Q: What is the target, and where does the binder sit?

A: The target is an inositol-phosphate phosphatase from the Terrabacteria group. An antibody Fv is modelled against a helical stretch of its surface and the adjoining strand. Every structure and effect on binding here is a computed estimate, plausible perhaps, but not measured.

Q: Here is the target sequence: MDERLTPSPDSRLVDVALDPPFPNGPDFQAAKLLADPGFAERFRPRVVSTTLAVAWVAAGRRAAYVTDGQLRDSVHFAGGIALCQAAGCVVTGIHGQPLHTGAGGLVVAADQETHAALLELIGNQSR

And here is the starting antibody: VH: EVQLVQSGAEVKKPGSSVKVSCKASGGSLRDDLVSWVRQAPGQGLEWMGVILVVVQTANYAQKFQGRVTITADESTSTAYMELSSLRSEDTAVYYCARYPLRSTGDRAWYWGQGTLVTVSS VL: NFMLTQPHSVSESPGKTVTISCTRSSGSIRFNFVQWYQQRPGSAPTTVIYENNKRPSGVPDRFSGSIDSSSNSASLTISGLKTEDEADYYCQSYDNSNGAFVFGGGTKLTVL

Predicted complex (target, then binder):
């Protein structure tokens, strides 16, 4: 019981990674999310540099983590993603597609409601 | 603490443009949202738009689409708002405000001192 | 789109408590954070409450904010009123449909 990771959306904190090799231009979807004032008015966004932030979602210290890019071969993400999957987080690519497919990227959320809200905000950037 | 210092008051003729600057001192705007809000004499607050400085991505209120341009220069820690095709009803105090995205402290909007723009013949 | 309705003015004596309401006309007040700004005459606004009920550093603890889902409103409460609290107060939220910040019309607080 006390040894298990327990994801929680309650903090409304959402960590977003903007460090190189991204963001590299206006098509960076995670950066566009941060630029949407609806994001800051619904959640508590933070720009982060550490990939440990992925694991913080599994631990209940963050509501979500968002980034762009192709993460398939990154040792820096693999452990945190595995923890989140084992803890029951919602884990997809940037548009809600299966991880490591399509446009790539990562949305890890503590629950389905948080994940859906983030996808709605990300989708609004396409208008 | 980061302080926002805005450019001085301006008097403009109808049909011209104005560009107001907003400089951060004591820190960087790189990972900040910077909004622009105006207040006509005796009136309330009206949001104009916002920029995320690091990626130079701006979003505008529908009312100002096509007339407002919001930009930033990360190297000088300065944001800009340019309003074109000025009319007398654009007479207002123009404020910038920042929202710090990397801070571990308060996630509040911090306001500049304001810039009076008067549009008259 | 929605409106945030505030009383046009309120007044109260020094040392007393005042509450300024901010009622959202449609959609839930809980969906987006509510901020409160103080604007003294001739001065820029300053944030006194953010994220519904948090105070920035330097704002006295006699300022508090709250949300009431049943009346679909936010409130700013100022206890121990001082003459320096005389100002205009604006609430602010966000309109997801239009992608825009929405400000209340403002409340002039007079401390008599």
């Amino acid at each position: 019981m006390d040894e298990r990771l327990t994801p929680s959306p309650d903090s409304r904190l959402v960590d977003v990674a903007l460090d190189p090799p991204f963001p590299n231009g206006p098509d960076f979807q995670a950066a566009k999310l941060l630029a949407d004032p609806g994001f800051a008015e619904r959640f508590r966004p933070r720009v982060v540099s550490t990939t440990l932030a992925v694991a913080w979602v599994a631990a209940g210290r963050r509501a979500a983590y968002v980034t762009d890019g192709q993460l398939r071969d990154s040792v820096h993400f693999a452990g945190g993603i595995a923890l989140c999957q084992a803890a029951g987080c919602v884990v997809t690519g940037i548009h809600g597609q299966p991880l490591h497919t399509g446009a790539g990227g990562l949305v890890v959320a503590a629950d389905q409601e948080t994940h859906a809200a983030l996808l709605e905000l990300i989708g609004n950037q396409s208008r | 603490e980061v302080q926002l210092v805005q450019s001085g008051a301006e008097v403009k003729k109808p049909g011209s443009s104005v560009k107001v600057s907003c400089k951060a001192s004591g820190g960087s705007l790189r990972d900040d949202l910077v909004s622009w809000v105006r207040q006509a004499p005796g009136q309330g607050l009206e949001w104009m738009g916002v920029i995320l400085v690091v990626v130079q991505t701006a979003n505008y209120a529908q009312k100002f689409q096509g007339r407002v341009t919001i930009t930033a220069d990360e190297s000088t820690s300065t944001a800009y708002m340019e309003l074109s095709s000025l009319r007398s009803e654009d007479t207002a105090v123009y404020y910038c405000a920042r929202y710090p995205l990397r801070s571990t402290g308060d996630r509040a909007w911090y306001w500049g001192q304001g810039t009076l723009v008067t549009v008259s013949s | 789109n929605f409106m945030l309705t505030q009383p046009h003015s309120v007044s109260e004596s020094p040392g007393k408590t005042v509450t300024i309401s901010c009622t959202r006309s449609s959609g839930s007040i809980r969906f987006n954070f509510v901020q409160w700004y103080q604007q003294r005459p001739g001065s820029a606004p300053t944030t006194v409450i953010y994220e519904n009920n948090k105070r920035p550093s330097g704002v006295p603890d006699r300022f508090s904010g709250s949300i009431d889902s049943s009346s679909n409103s936010a409130s700013l409460t100022i206890s121990g009123l001082k003459t320096e609290d005389e100002a205009d107060y604006y609430c602010q939220s966000y309109d997801n449909s239009n992608g825009a910040f929405v400000f209340g019309g403002g409340t002039k607080l007079t401390v008599l």

How do they meet?

A: I'll mark antibody residues HC or LC, for heavy or light chain, numbered sequentially along each. The heavy chain covers target Leu34, Ala35 and Pro37 and reaches the strand around Val47. The light chain gathers around target Glu41 and Arg44. Each variant is compared with the template, the best design so far.

Q: What does LC Y94N, in CDR-L3, do?

A: It is predicted to destabilize the complex severely. LC Tyr94 lies against target Pro37, Gly38 and Glu41 and hydrogen-bonds to the Gly38 backbone. Asparagine is probably too small to cover that patch, though the variant cannot be placed reliably on the target.

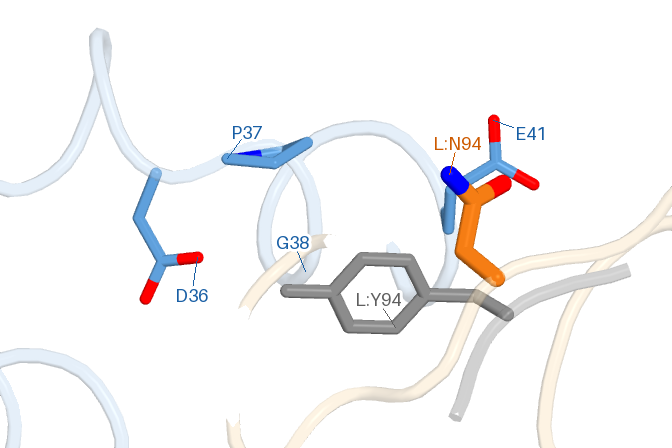
LC Y94N is overlaid on the template's pose near target Asp36, Pro37, Gly38 and Glu41, with the old side chain gray, the new one orange and target residues blue. In every panel, a dashed line is a polar contact in that particular model; some don't hold up in repeat predictions, and the text doesn't count them.

Q: And HC L52Y in CDR-H2 with HC R107Y in CDR-H3?

A: Strong destabilization is predicted again. In the template, HC Leu52 touches target Leu34 and Ala35, while HC Arg107 rests against target Arg46. A tyrosine might crowd the helix, but with no dependable pose, neither replacement can be singled out.

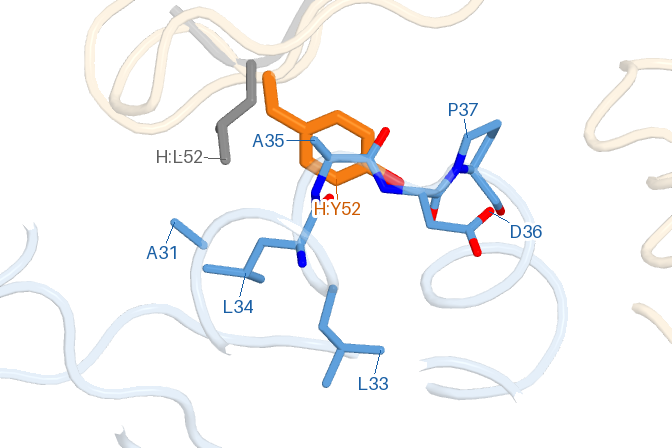
HC L52Y is overlaid on the template's pose beside target Ala31, Leu34 and Ala35.

Q: What about LC F33Q, in CDR-L1, with LC Y94T?

A: The pair is predicted to destabilize the complex. LC Phe33 contacts target Arg12, Glu41, Phe43 and Arg44, next to the patch under LC Tyr94. Without the two rings, the antibody sits differently: both new residues graze target Asn24, and the threonine also brushes Phe22. The rings may together hold the light chain in place.

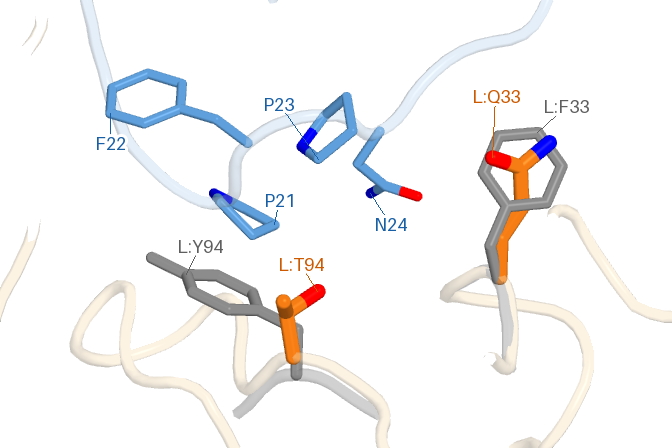
LC F33Q and Y94T appear near target Phe22 and Asn24, with the template overlaid on the variant's pose.

Q: How does LC G99R, in CDR-L3, fare?

A: This replacement is predicted to stabilize the complex, and it enters the template. The glycine has no lasting contact, whereas arginine forms a salt bridge with target Asp36 and a hydrogen bond to the Asn124 backbone. Its length and positive charge apparently extend the interface.

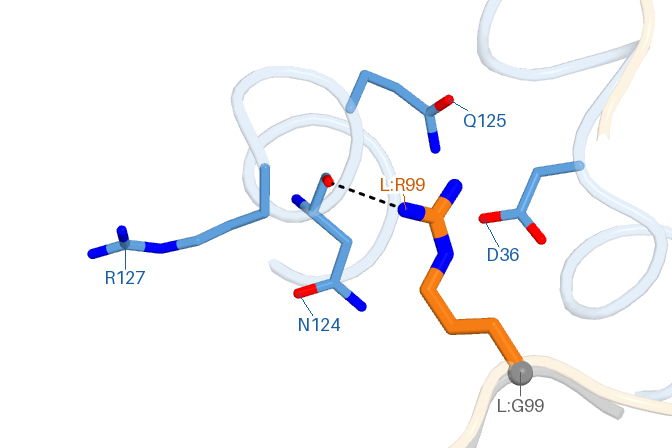
LC G99R is shown with target Asp36, Asn124, Gln125 and Arg127.

Q: And LC F101A, in the same loop?

A: The prediction is a less stable complex. LC Phe101 presses against target Pro37 and Glu41, and alanine keeps neither contact. The ring likely fills space that a methyl group cannot.

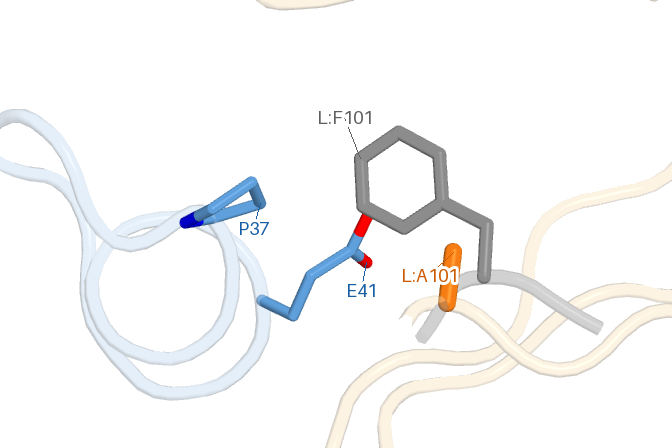
LC F101A is shown with target Pro37 and Glu41.

Q: What happens with HC L52K plus LC R30H, in CDR-L1?

A: Predicted stability is essentially unchanged, so the template stays. Lysine trades leucine's nonpolar contacts for a hydrogen bond to the target Leu34 backbone. LC position 30 stays peripheral, skimming target Arg42 and Glu113 instead of Arg12. The antibody shifts, losing contacts at target Ala31 and Ala35 and gaining others at Pro37, Ala40 and Glu41, which may balance out.

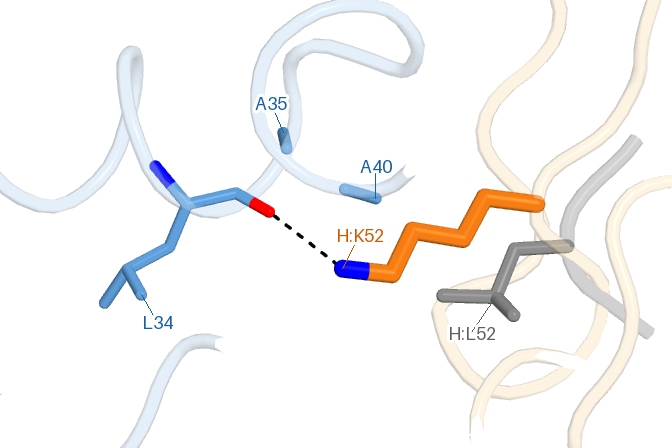
HC L52K appears near target Leu34, Ala35 and Ala40, with the template overlaid on the variant's pose.

Q: What about HC R107D with LC F33D?

A: Together they are predicted to destabilize the complex greatly. HC Arg107 hydrogen-bonds to the target Pro45 backbone, and LC Phe33 spans target Arg12 and Glu41 through Arg44. Aspartates might seem suited to the nearby target arginines, yet no trustworthy pose emerges. Lost packing and repulsion from target Glu41 are possible causes.

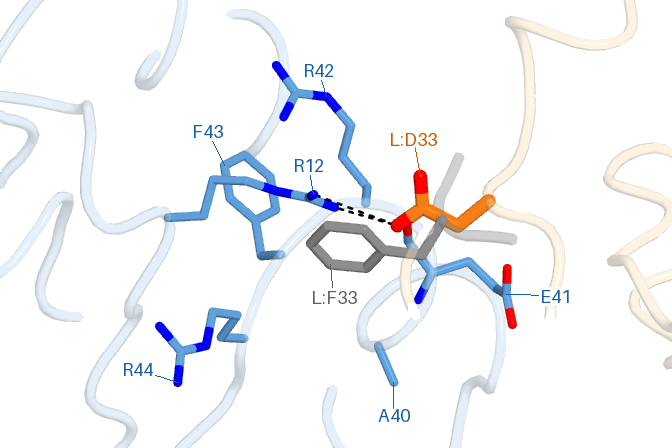
LC F33D is shown with target Arg12 and Ala40 through Arg44.

Q: And HC R107H with LC E51V, in CDR-L2?

A: This variant is predicted to stabilize the complex and becomes the template. Histidine keeps the bond to the target Pro45 backbone and lies along Arg44, Pro45 and Arg46, without holding a full positive charge beside Arg46. Valine still touches target Arg44 but gives up glutamate's salt bridge. Elsewhere, HC Ser103 gains a backbone hydrogen bond to target Arg46, while LC Tyr94 loses hydrogen bonds. A better fit along the strand may outweigh the losses, but the credit belongs to the pair.

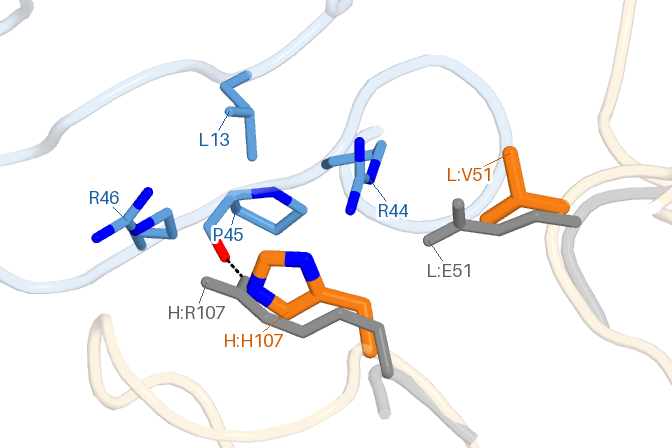
HC R107H and LC E51V are shown with target Leu13, Arg44, Pro45 and Arg46.

Q: What comes of HC L52R with HC Y99G, in CDR-H3?

A: A large destabilization is predicted. HC Leu52 sits against target Ala31, Leu34 and Ala35, and HC Tyr99 against Ala40 and Pro45. Arginine may fit poorly, and glycine may leave a gap or loosen the loop, but the variant's placement is too uncertain to tell.

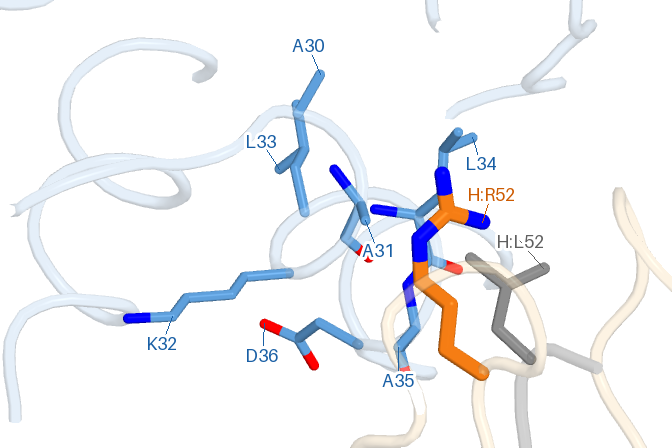
HC L52R is overlaid on the template's pose beside target Ala30 through Asp36.

Q: And HC Y99H with HC S103P, both in CDR-H3?

A: They are predicted to destabilize the complex sharply. Histidine loses tyrosine's contacts with target Ala40 and Pro45, and proline loses serine's backbone bond to Arg46. As the antibody shifts, HC Leu101 also leaves target Pro45 and Val47. Proline, which is rigid and lacks a backbone NH, could be reshaping the loop, though its effect is not isolated.

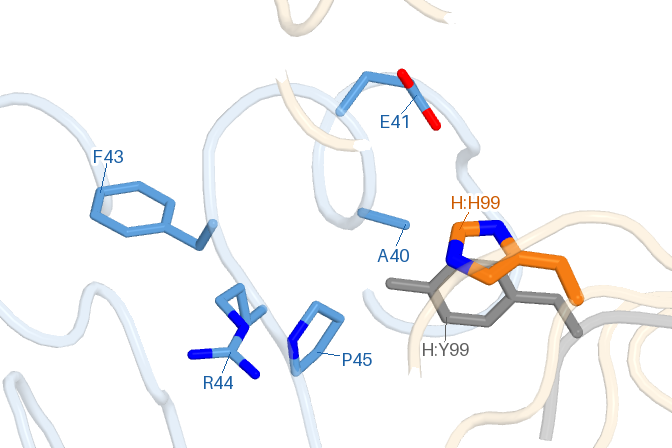
HC Y99H is shown with target Ala40, Glu41 and Phe43 through Pro45.

Q: How about HC L33F, in CDR-H1, with HC Y99M?

A: The combination is predicted to stabilize the complex, and both replacements carry forward. Where leucine touches only target Ala35, phenylalanine covers Ala35, Asp36, Pro37 and Ala40. Methionine makes no persistent contact. The antibody shifts, with HC Thr57 reaching target Lys32 and HC Leu101 releasing Val47. Broader coverage of the helical patch plausibly compensates, although neither replacement appears alone.

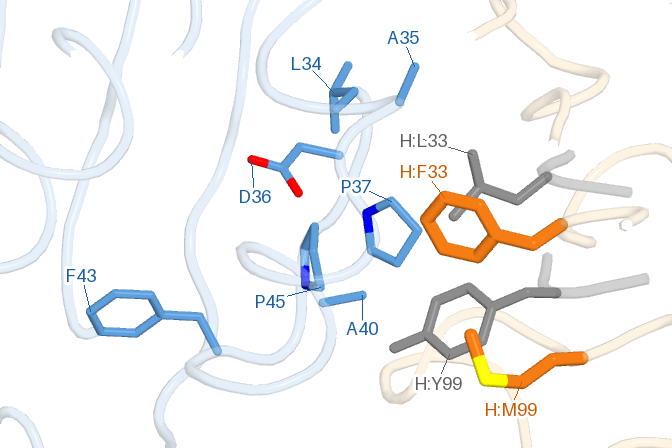
HC L33F and Y99M are shown with target Leu34 through Pro37, Ala40 and Pro45.

Q: What do HC H107R and LC R99S do together?

A: They are expected to destabilize the complex. HC His107 now only grazes target Ala40 and Glu41, and arginine there hydrogen-bonds to the Ala40 backbone. LC Arg99 touches target Asp36 and bonds to Gln125 and the Arg127 backbone, whereas serine bonds only to Asp36.

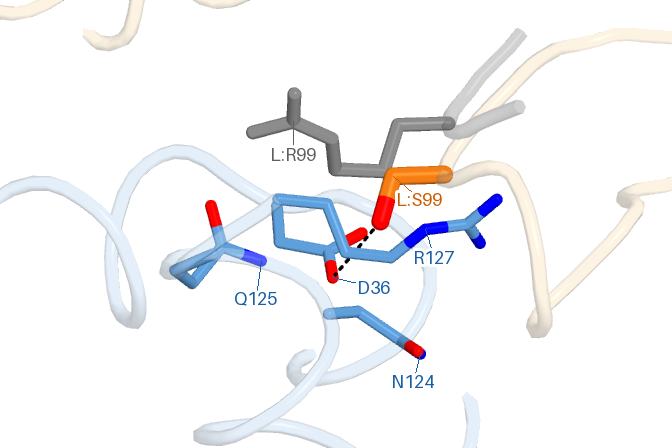
LC R99S is shown with target Asp36, Asn124, Gln125 and Arg127.

Q: And HC H107R alone?

A: It leaves predicted stability about level, and the template keeps histidine. Arginine again bonds to the target Ala40 backbone, perhaps offset by the like charge of target Arg12 nearby. This points to LC R99S as the cause of the previous loss. It also suggests that any advantage of HC His107 depends on the pose.

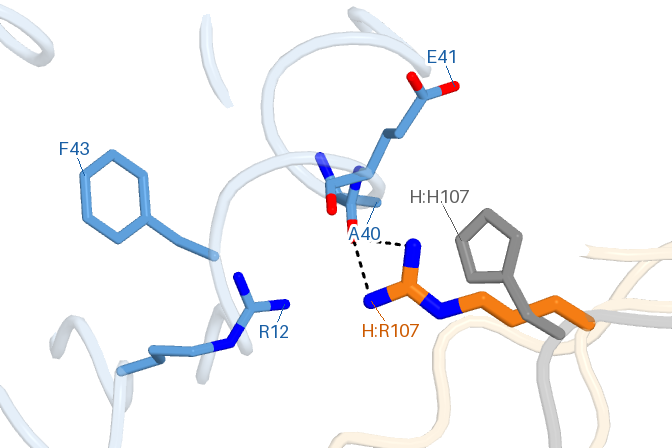
HC H107R is shown with target Arg12, Ala40, Glu41 and Phe43.

Q: What about HC T57I, in CDR-H2, with HC S103D?

A: No appreciable change in stability is predicted, so neither is kept. Isoleucine adds target Ala31 to threonine's contacts with Lys32 and Ala35. Aspartate only skims target Arg44, which serine rests against, and forms no salt bridge. Small gains and losses may cancel.

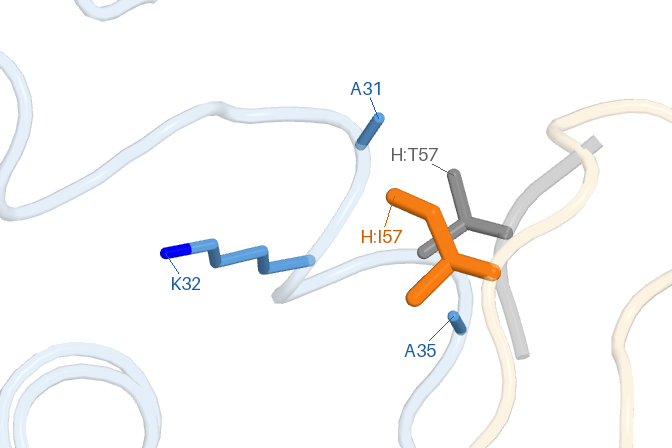
HC T57I is shown with target Ala31, Lys32 and Ala35.

Q: Which design comes out best overall?

A: The one carrying HC L33F, Y99M and R107H with LC E51V and G99R. Its interface is modelled with confidence, and its complex is predicted to be far more stable than the starting one.

Its sequence is: VH: EVQLVQSGAEVKKPGSSVKVSCKASGGSLRDDFVSWVRQAPGQGLEWMGVILVVVQTANYAQKFQGRVTITADESTSTAYMELSSLRSEDTAVYYCARMPLRSTGDHAWYWGQGTLVTVSS VL: NFMLTQPHSVSESPGKTVTISCTRSSGSIRFNFVQWYQQRPGSAPTTVIYVNNKRPSGVPDRFSGSIDSSSNSASLTISGLKTEDEADYYCQSYDNSNRAFVFGGGTKLTVL

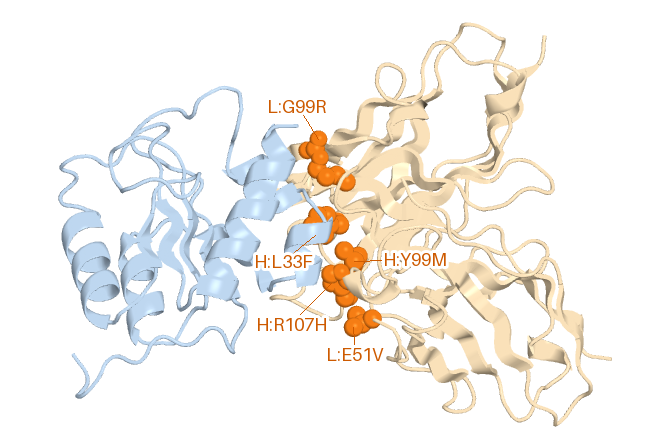
The whole complex shows the target in pale blue and the antibody in pale orange, with side chains that differ from the start as orange spheres.

Q: So what does this target want from a binder?

A: The predictions favor aromatic rings around target Pro37: LC Tyr94 and Phe101, each supported by a single replacement, and HC Phe33, supported as part of a pair. They also favor a long, positive side chain at LC position 99, reaching target Asp36 and the C-terminal residues. LC Asn32 and Phe33 hold target Glu41, while HC Leu52, Val55 and Thr57 cover the helix around Ala35 with moderately sized side chains. HC position 107 accepts histidine or arginine in the final pose.

They disfavor shrinking the CDR-L3 rings or LC Arg99. Polar replacements of LC Phe33, tyrosine or arginine at HC position 52, and glycine at HC position 99 or proline at 103 also look risky, though that evidence comes only from paired replacements.